# A minibinder against a gamma-butyrobetaine hydroxylase-like N-terminal domain-containing protein

Target sequence, from Alphaproteobacteria: MIPENVILSENKKEITLDYGASSSIMSAEFLRVNSPSAEVKGHSPEQKKLVSGKKDVTVKSIELVGNYAIRLIFSDDHSTGIYTWRYLQDLFRGKDKVWKEYLSELEKKGLSR

Starting binder, 66 residues: QPGDPIIVYIMMANPTRRRLRRVRRRARRVARRLGIRAYIEVWIVPLKTEDEAVRSFERALRRLLQ

Predicted structure:
Amino acid sequence: MIPENVILSENKKEITLDYGASSSIMSAEFLRVNSPSAEVKGHSPEQKKLVSGKKDVTVKSIELVGNYAIRLIFSDDHSTGIYTWRYLQDLFRGKDKVWKEYLSELEKKGLSR
Amino acid sequence: QPGDPIIVYIMMANPTRRRLRRVRRRARRVARRLGIRAYIEVWIVPLKTEDEAVRSFERALRRLLQ
Repeated sequence: MIPENVILSENKKEITLDYGASSSIMSAEFLRVNSPSAEVKGHSPEQKKLVSGKKDVTVKSIELVGNYAIRLIFSDDHSTGIYTWRYLQDLFRGKDKVWKEYLSELEKKGLSR
Repeated sequence: QPGDPIIVYIMMANPTRRRLRRVRRRARRVARRLGIRAYIEVWIVPLKTEDEAVRSFERALRRLLQ
């Protein structure tokens, strides 16, 4: 589903995907640590990297990729993630579970946000 | 960061240059009326008319005020 509007918040820490009847809000931190780039996601759960220290990251800009995705450029200069509209919907749908699992993994490794 | 405009990317299909200018102008007028500082960009995506795009934009901004 292609959103009707994409909104980057004033402080650049939140992205709203507005679908008209519904919307999703995801933080820059959440999007950054779940970047679909090969550097972060890899090709299997064992290859996924645990990204930490991104609590204060912002989104500097958003680029449309064709008509199927967006590229997010973050304040830490990470720009290699191409977020398809479907990936964004799946991320939001599972947001609470994904976030809880992320925090659990940080704790296990003695890392912080 | 405080006081910076929000950035809104309005999804619109096949805009002519004239329609692009008009959507931006109408959207800026809406943002001004609502007291929201917004930088507005229009992206080309599957079909949505000029009226639908502007109404959708206004609805999205009004939700931000709540």

The site centers on an exposed target strand. The binder's first strand pairs with it, Ile7, Tyr9 and Met11 forming backbone hydrogen bonds with target Leu8, Val6 and Glu4, respectively. The binder's second strand lies over a largely hydrophobic patch around target Ile62 and Leu64, while its second helix faces the polar target residues Glu4, Asn5 and Asp18.

All structures and binding effects described here are computed, not measured. Each trial modifies the incumbent, the best design so far.

## Trial 1: isoleucine 6 to histidine

Binder Ile6, in the first strand, rests against target Ile7, Ser9 and Glu10. With histidine, predicted binding is reduced. No reliable model of the complex emerges, so the new contacts are unknown, but a polar ring may be a poor replacement for branched hydrocarbon here.

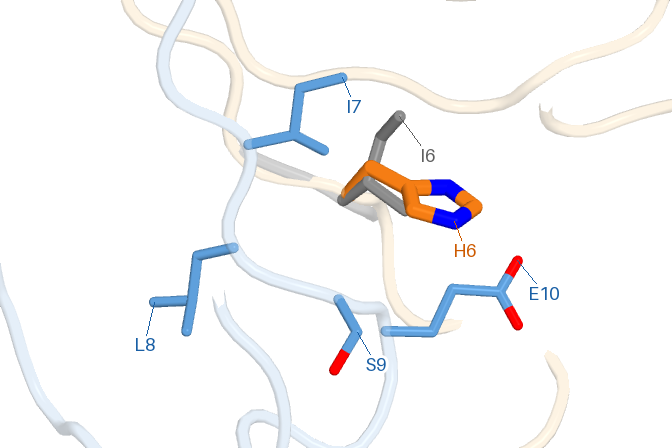
Isoleucine 6 to histidine, with the old side chain gray, the new one orange, and target Ile7, Leu8, Ser9 and Glu10 blue. Each close-up shows one of several predicted models, with close polar atoms joined by dashes; a bond that most other predictions lack is treated as absent in the text.

## Trial 2: glutamine 1 to glycine

The binder's N-terminal Gln1 has no lasting contact with the target. The variant ranks about the same and is set aside. Glycine grazes target Glu10 and Asn11, and binder Asp4 gains a backbone hydrogen bond to Glu10, apparently to little effect.

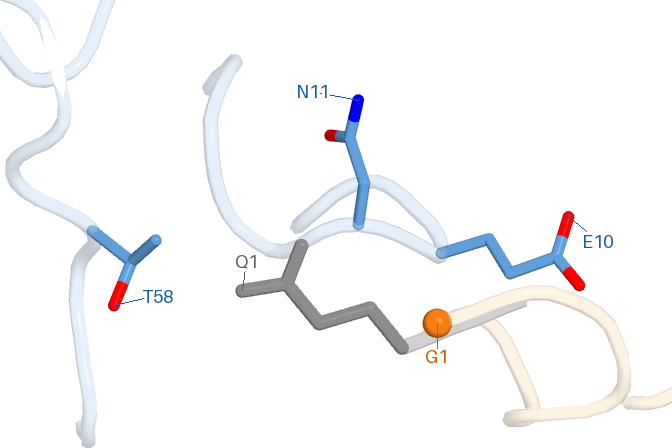
Glutamine 1 to glycine, with target Glu10, Asn11 and Thr58.

## Trial 3: phenylalanine 57 to histidine

Binder Phe57, in the second helix, only brushes target Asn5. Predicted binding is essentially unchanged. Histidine makes the same marginal contact, suggesting that neither ring contributes much to the interface.

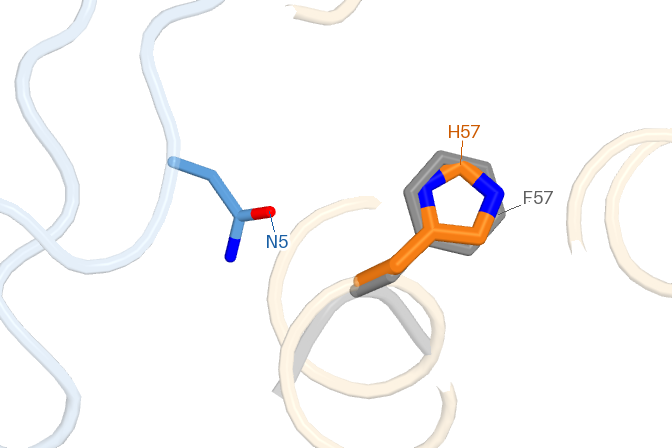
Phenylalanine 57 to histidine, beside target Asn5.

## Trial 4: isoleucine 44 to proline

Binder Ile44, in the second strand, lightly touches target Leu64 and Asn67. The proline variant is expected to be a much stronger binder and becomes the incumbent.

Proline merely grazes target Leu64, while binder Ser56 and Ala60 lose their packing against target Glu4 and Asp18, so contacts do not explain the gain. Proline's ring restricts the backbone and may hold this end of the strand in a shape suited to binding.

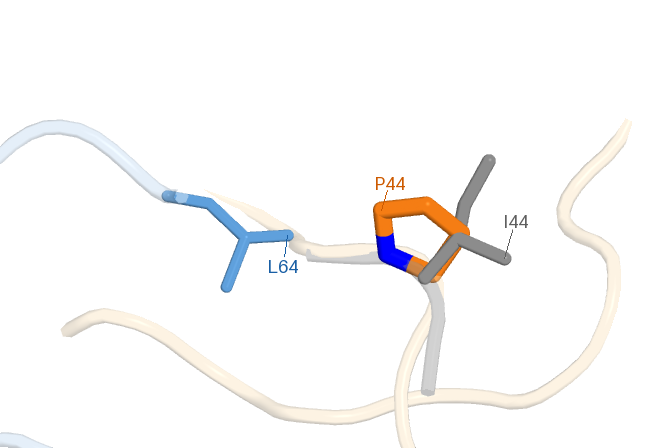
Isoleucine 44 to proline, beside target Leu64.

## Trial 5: serine 56 to histidine

From the second helix, binder Ser56 hydrogen-bonds to target Glu4 and Asn5. The substitution is predicted to destabilize the complex. Histidine bonds to Glu4 and lies against it, but its bond to Asn5 now involves backbone. Binder Val8 gains contact with target Asn5, and binder Met11 leaves target Trp85. The larger ring probably fits this polar spot less well than a small hydroxyl.

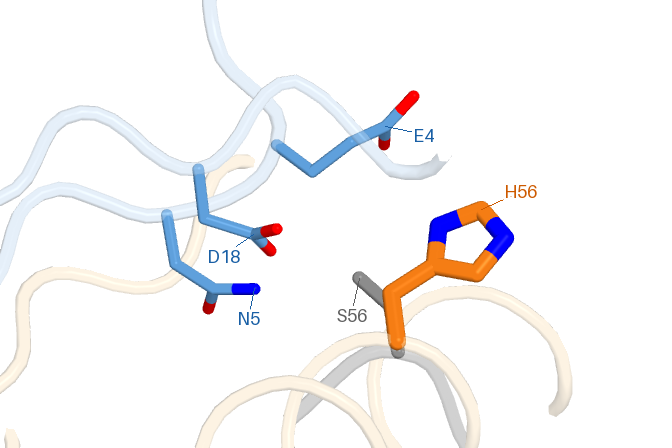
Serine 56 to histidine, with target Glu4, Asn5 and Asp18.

## Trial 6: aspartate 4 to leucine

Binder Asp4, in the N-terminal loop, skims target Glu10 and Lys12. Predicted binding is greatly improved, and leucine joins Pro44 in the incumbent.

Leucine touches the same residues just as lightly. The new packing is distant, with binder Pro46 on target Asn67 and binder Leu47 on target Glu4. A subtle change in how the binder sits is possible, but local contacts offer no explanation.

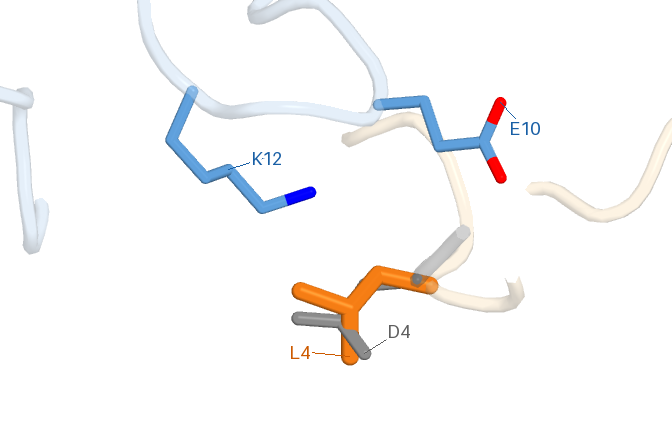
Aspartate 4 to leucine, with target Glu10 and Lys12.

## Trial 7: tyrosine 9 to arginine

Binder Tyr9 pairs with the backbone of target Val6 and lays its ring against Val6 and Ile62. Arginine is expected to reduce affinity sharply. The pairing and packing with Val6 survive, but the Ile62 contact disappears. Despite added packing elsewhere, binder Trp43 loses target Val6, and binder Pro44 and Val45 lose target Leu64. A charged group likely suits this hydrophobic patch poorly.

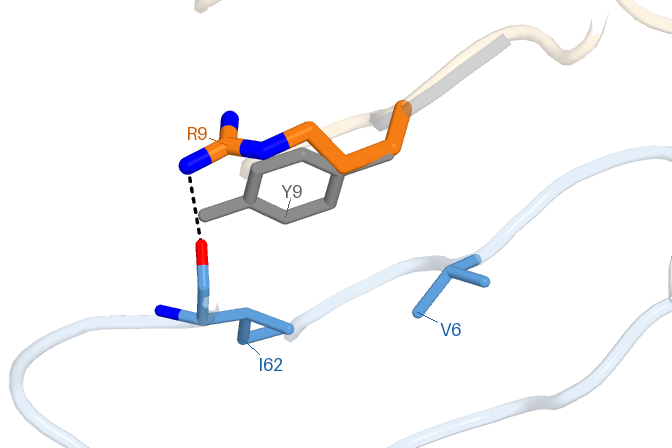
Tyrosine 9 to arginine, with target Val6 and Ile62.

## Trial 8: leucine 4 to glutamate, isoleucine 7 to phenylalanine, tryptophan 43 to isoleucine

Binder Leu4 skims target Glu10 and Lys12, and binder Ile7 lies against target Leu8 and Lys12. Trp43, in the binder's second strand, spans target Val6, Ile62, Glu63, Leu64 and Ile70. The combination ranks far worse.

Glutamate forms a salt bridge with target Lys12 and phenylalanine preserves its predecessor's contacts, but Ile43 reaches only target Leu64. Losing the broad indole ring is the likeliest cause, although no substitution is tested alone.

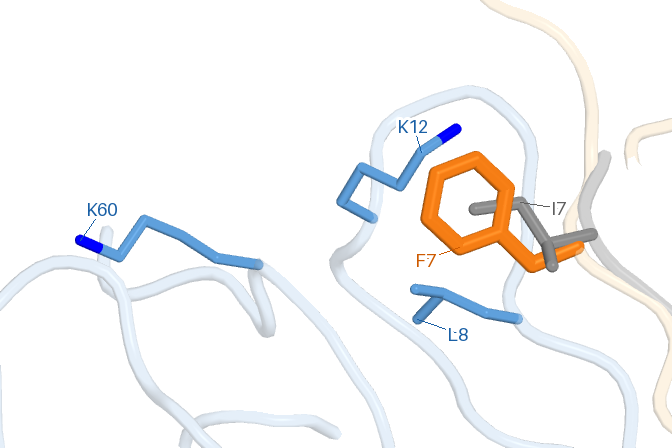
Isoleucine 7 to phenylalanine, with target Leu8, Lys12 and Lys60.

## Trial 9: glutamine 1 to glycine

In the present incumbent, binder Gln1 brushes target Glu10. Glycine again leaves predicted binding about the same. It makes no persistent contact, so the lost touch seems dispensable.

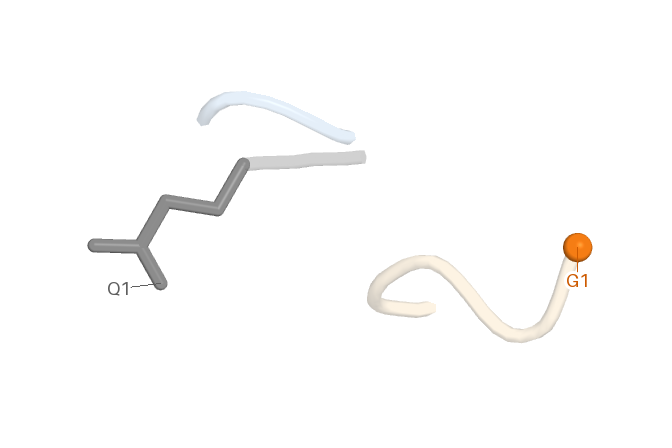
Glutamine 1 to glycine, with the old binder superimposed on the new pose and no target residue near enough to draw.

## Trial 10: glycine 3 to lysine, isoleucine 7 to tyrosine, valine 8 to leucine

Binder Gly3, in the N-terminal loop, grazes target Glu10. In the first strand, binder Ile7 contacts target Leu8 and Lys12, and binder Val8 meets target Ile7. Together the substitutions are predicted to destabilize the complex severely.

Tyrosine and leucine keep the old contacts, while lysine finds no steady partner. Binder Pro5 loses its backbone hydrogen bond to target Lys12, and binder Ile6 and Leu47 lose packing against target Ser9 and Glu4. Added bulk may displace the loop, but the blame cannot be apportioned.

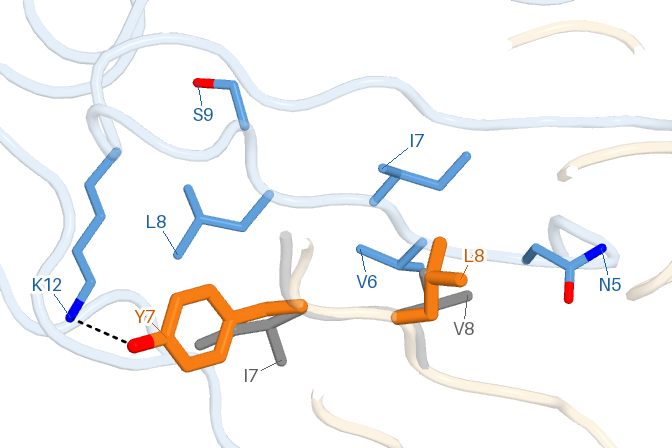
Isoleucine 7 to tyrosine and valine 8 to leucine, with target Asn5 through Ser9 and Lys12.

## Trial 11: glutamine 1 to threonine

Binder Gln1 has only its faint contact with target Glu10. The threonine variant ranks roughly level with the incumbent. It skims target Glu10 and Asn11, consistent with a loosely held terminus.

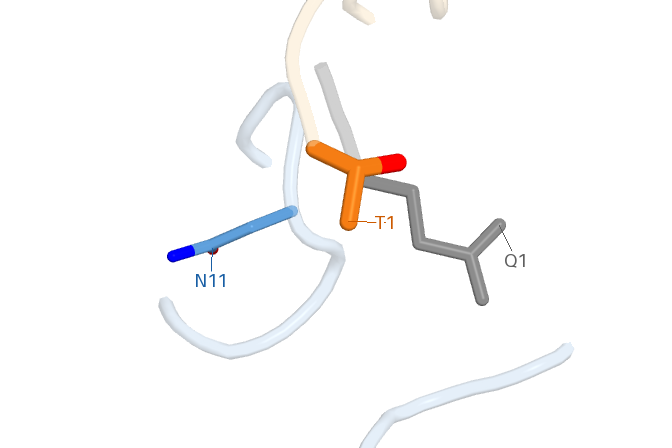
Glutamine 1 to threonine, beside target Asn11.

## Trial 12: valine 45 to glutamine

Binder Val45, in the loop after the second strand, sits against target Ile2 and Leu64. Expected affinity hardly moves. Glutamine keeps Ile2 and trades Leu64 for target Asn67, while binder Pro46 and Leu47 lose their packing against target Asn67 and Glu4. A hydrophobic side chain appears unnecessary here.

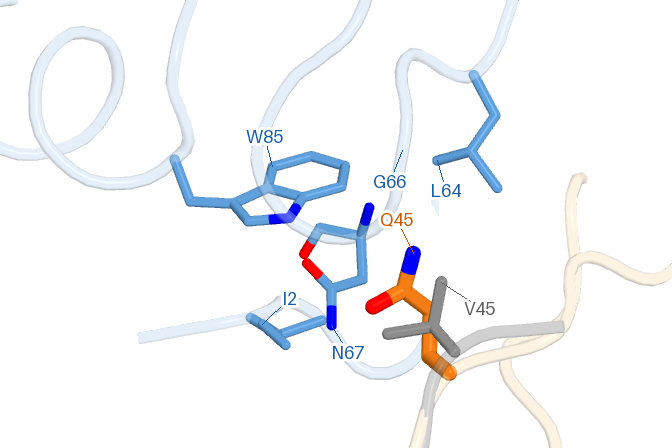
Valine 45 to glutamine, with target residues including Ile2, Leu64 and Asn67.

## Trial 13: threonine 49 to serine

Binder Thr49, further along that loop, has no regular target partner. Predicted binding is effectively unchanged. Serine has no partner either, so the missing methyl group probably goes unnoticed.

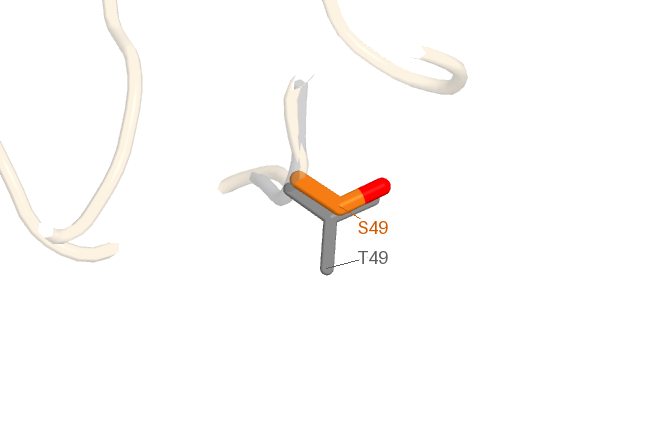
Threonine 49 to serine, with no target residue close enough to show.

## Trial 14: glutamine 1 to glycine, leucine 4 to aspartate, valine 45 to glycine

Binder Gln1 and Leu4 both brush target Glu10, Leu4 also skims target Lys12, and binder Val45 rests on target Ile2 and Leu64. The combination is expected to enhance affinity and becomes the incumbent.

Gly1 still grazes target Glu10, and the restored Asp4 makes a backbone hydrogen bond to it. Gly45 scarcely reaches target Ile2, but binder Pro46 moves from target Asn67 onto Ile2, Pro3 and Glu4. Binder Ile7 and Trp43 lose packing against target Lys12 and Val6. Flexibility at Gly45 may let the loop resettle, though no variant isolates it. Leucine at position 4, helpful earlier, is not needed in this context.

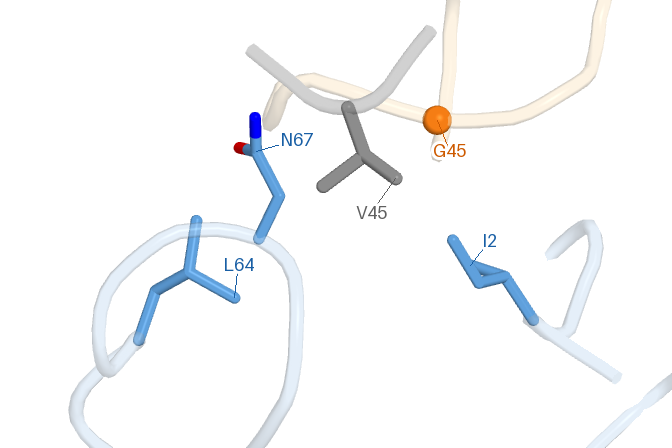
Valine 45 to glycine, with target Ile2, Leu64 and Asn67.

## Trial 15: proline 5 to tryptophan

Binder Pro5, just before the first strand, makes a backbone hydrogen bond to target Lys12. Tryptophan ranks about the same. The bond persists and binder Ile7 regains its Lys12 contact, but the indole apparently finds no target surface to cover.

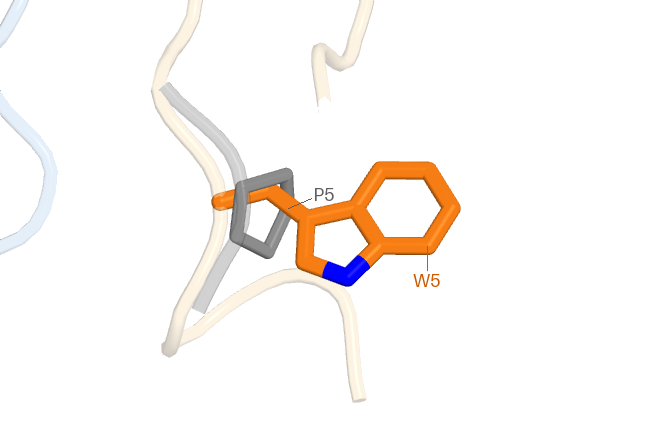
Proline 5 to tryptophan, with no target residue within drawing range.

## Trial 16: leucine 64 to aspartate

Binder Leu64, late in the second helix, leans on target Ile7. No appreciable change in affinity is predicted. Aspartate only grazes that residue, while binder Ile7 regains target Lys12. The leucine contact is probably peripheral.

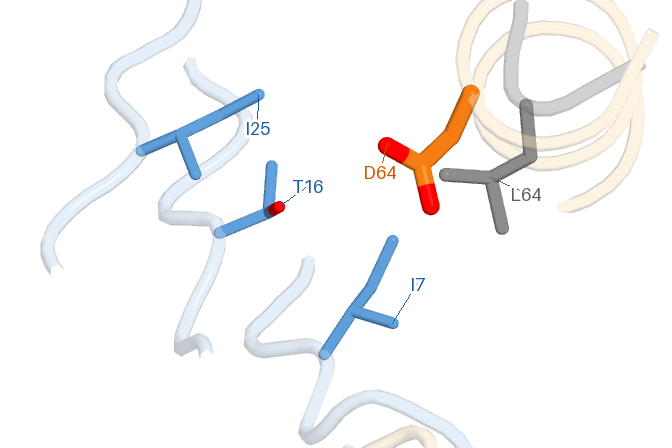
Leucine 64 to aspartate, with target Ile7, Thr16 and Ile25.

## The final design and what the target favors

The best design comes from trial 14 and ranks far better than the start. It carries glutamine 1 to glycine, isoleucine 44 to proline and valine 45 to glycine, and its interface is predicted with confidence.

Final binder: GPGDPIIVYIMMANPTRRRLRRVRRRARRVARRLGIRAYIEVWPGPLKTEDEAVRSFERALRRLLQ

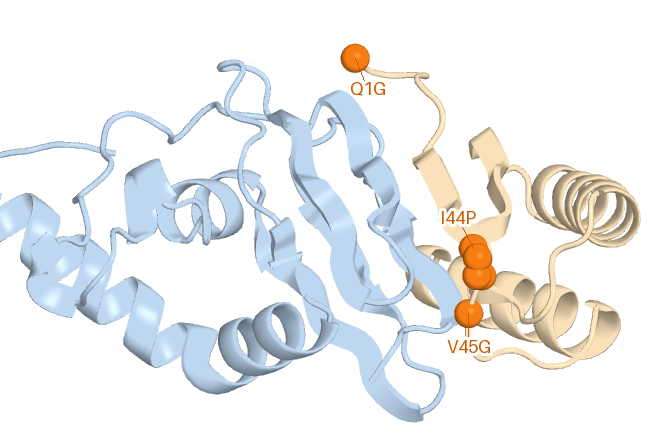
The final complex, with the target pale blue, the binder pale orange and side chains that differ from the start as orange spheres.

The predictions favor a binder that pairs with the target strand through the backbone of positions 7, 9 and 11 and supports that pairing with hydrophobic side chains. These include an aliphatic residue at 6 and, in the final model, Val8 against target Ile7 and Met11 against target Pro3 and Trp85. Large aromatics appear preferred at binder positions 9 and 43, covering the patch around target Ile62.

On the polar side, the models favor a small hydrogen-bonding residue at binder position 56. They also retain the salt bridge from binder Arg63 to target Asp18, which no trial tests. Proline is strongly favored at binder position 44, and a neighboring glycine may help.

Binder positions 1, 5, 49, 57 and 64 tolerate the substitutions tried, while the preference at 4 seems to depend on context. The predictions argue against histidine at 6 or 56, arginine at 9 and, less certainly, a smaller residue at 43 or added bulk at 3, 7 and 8 together.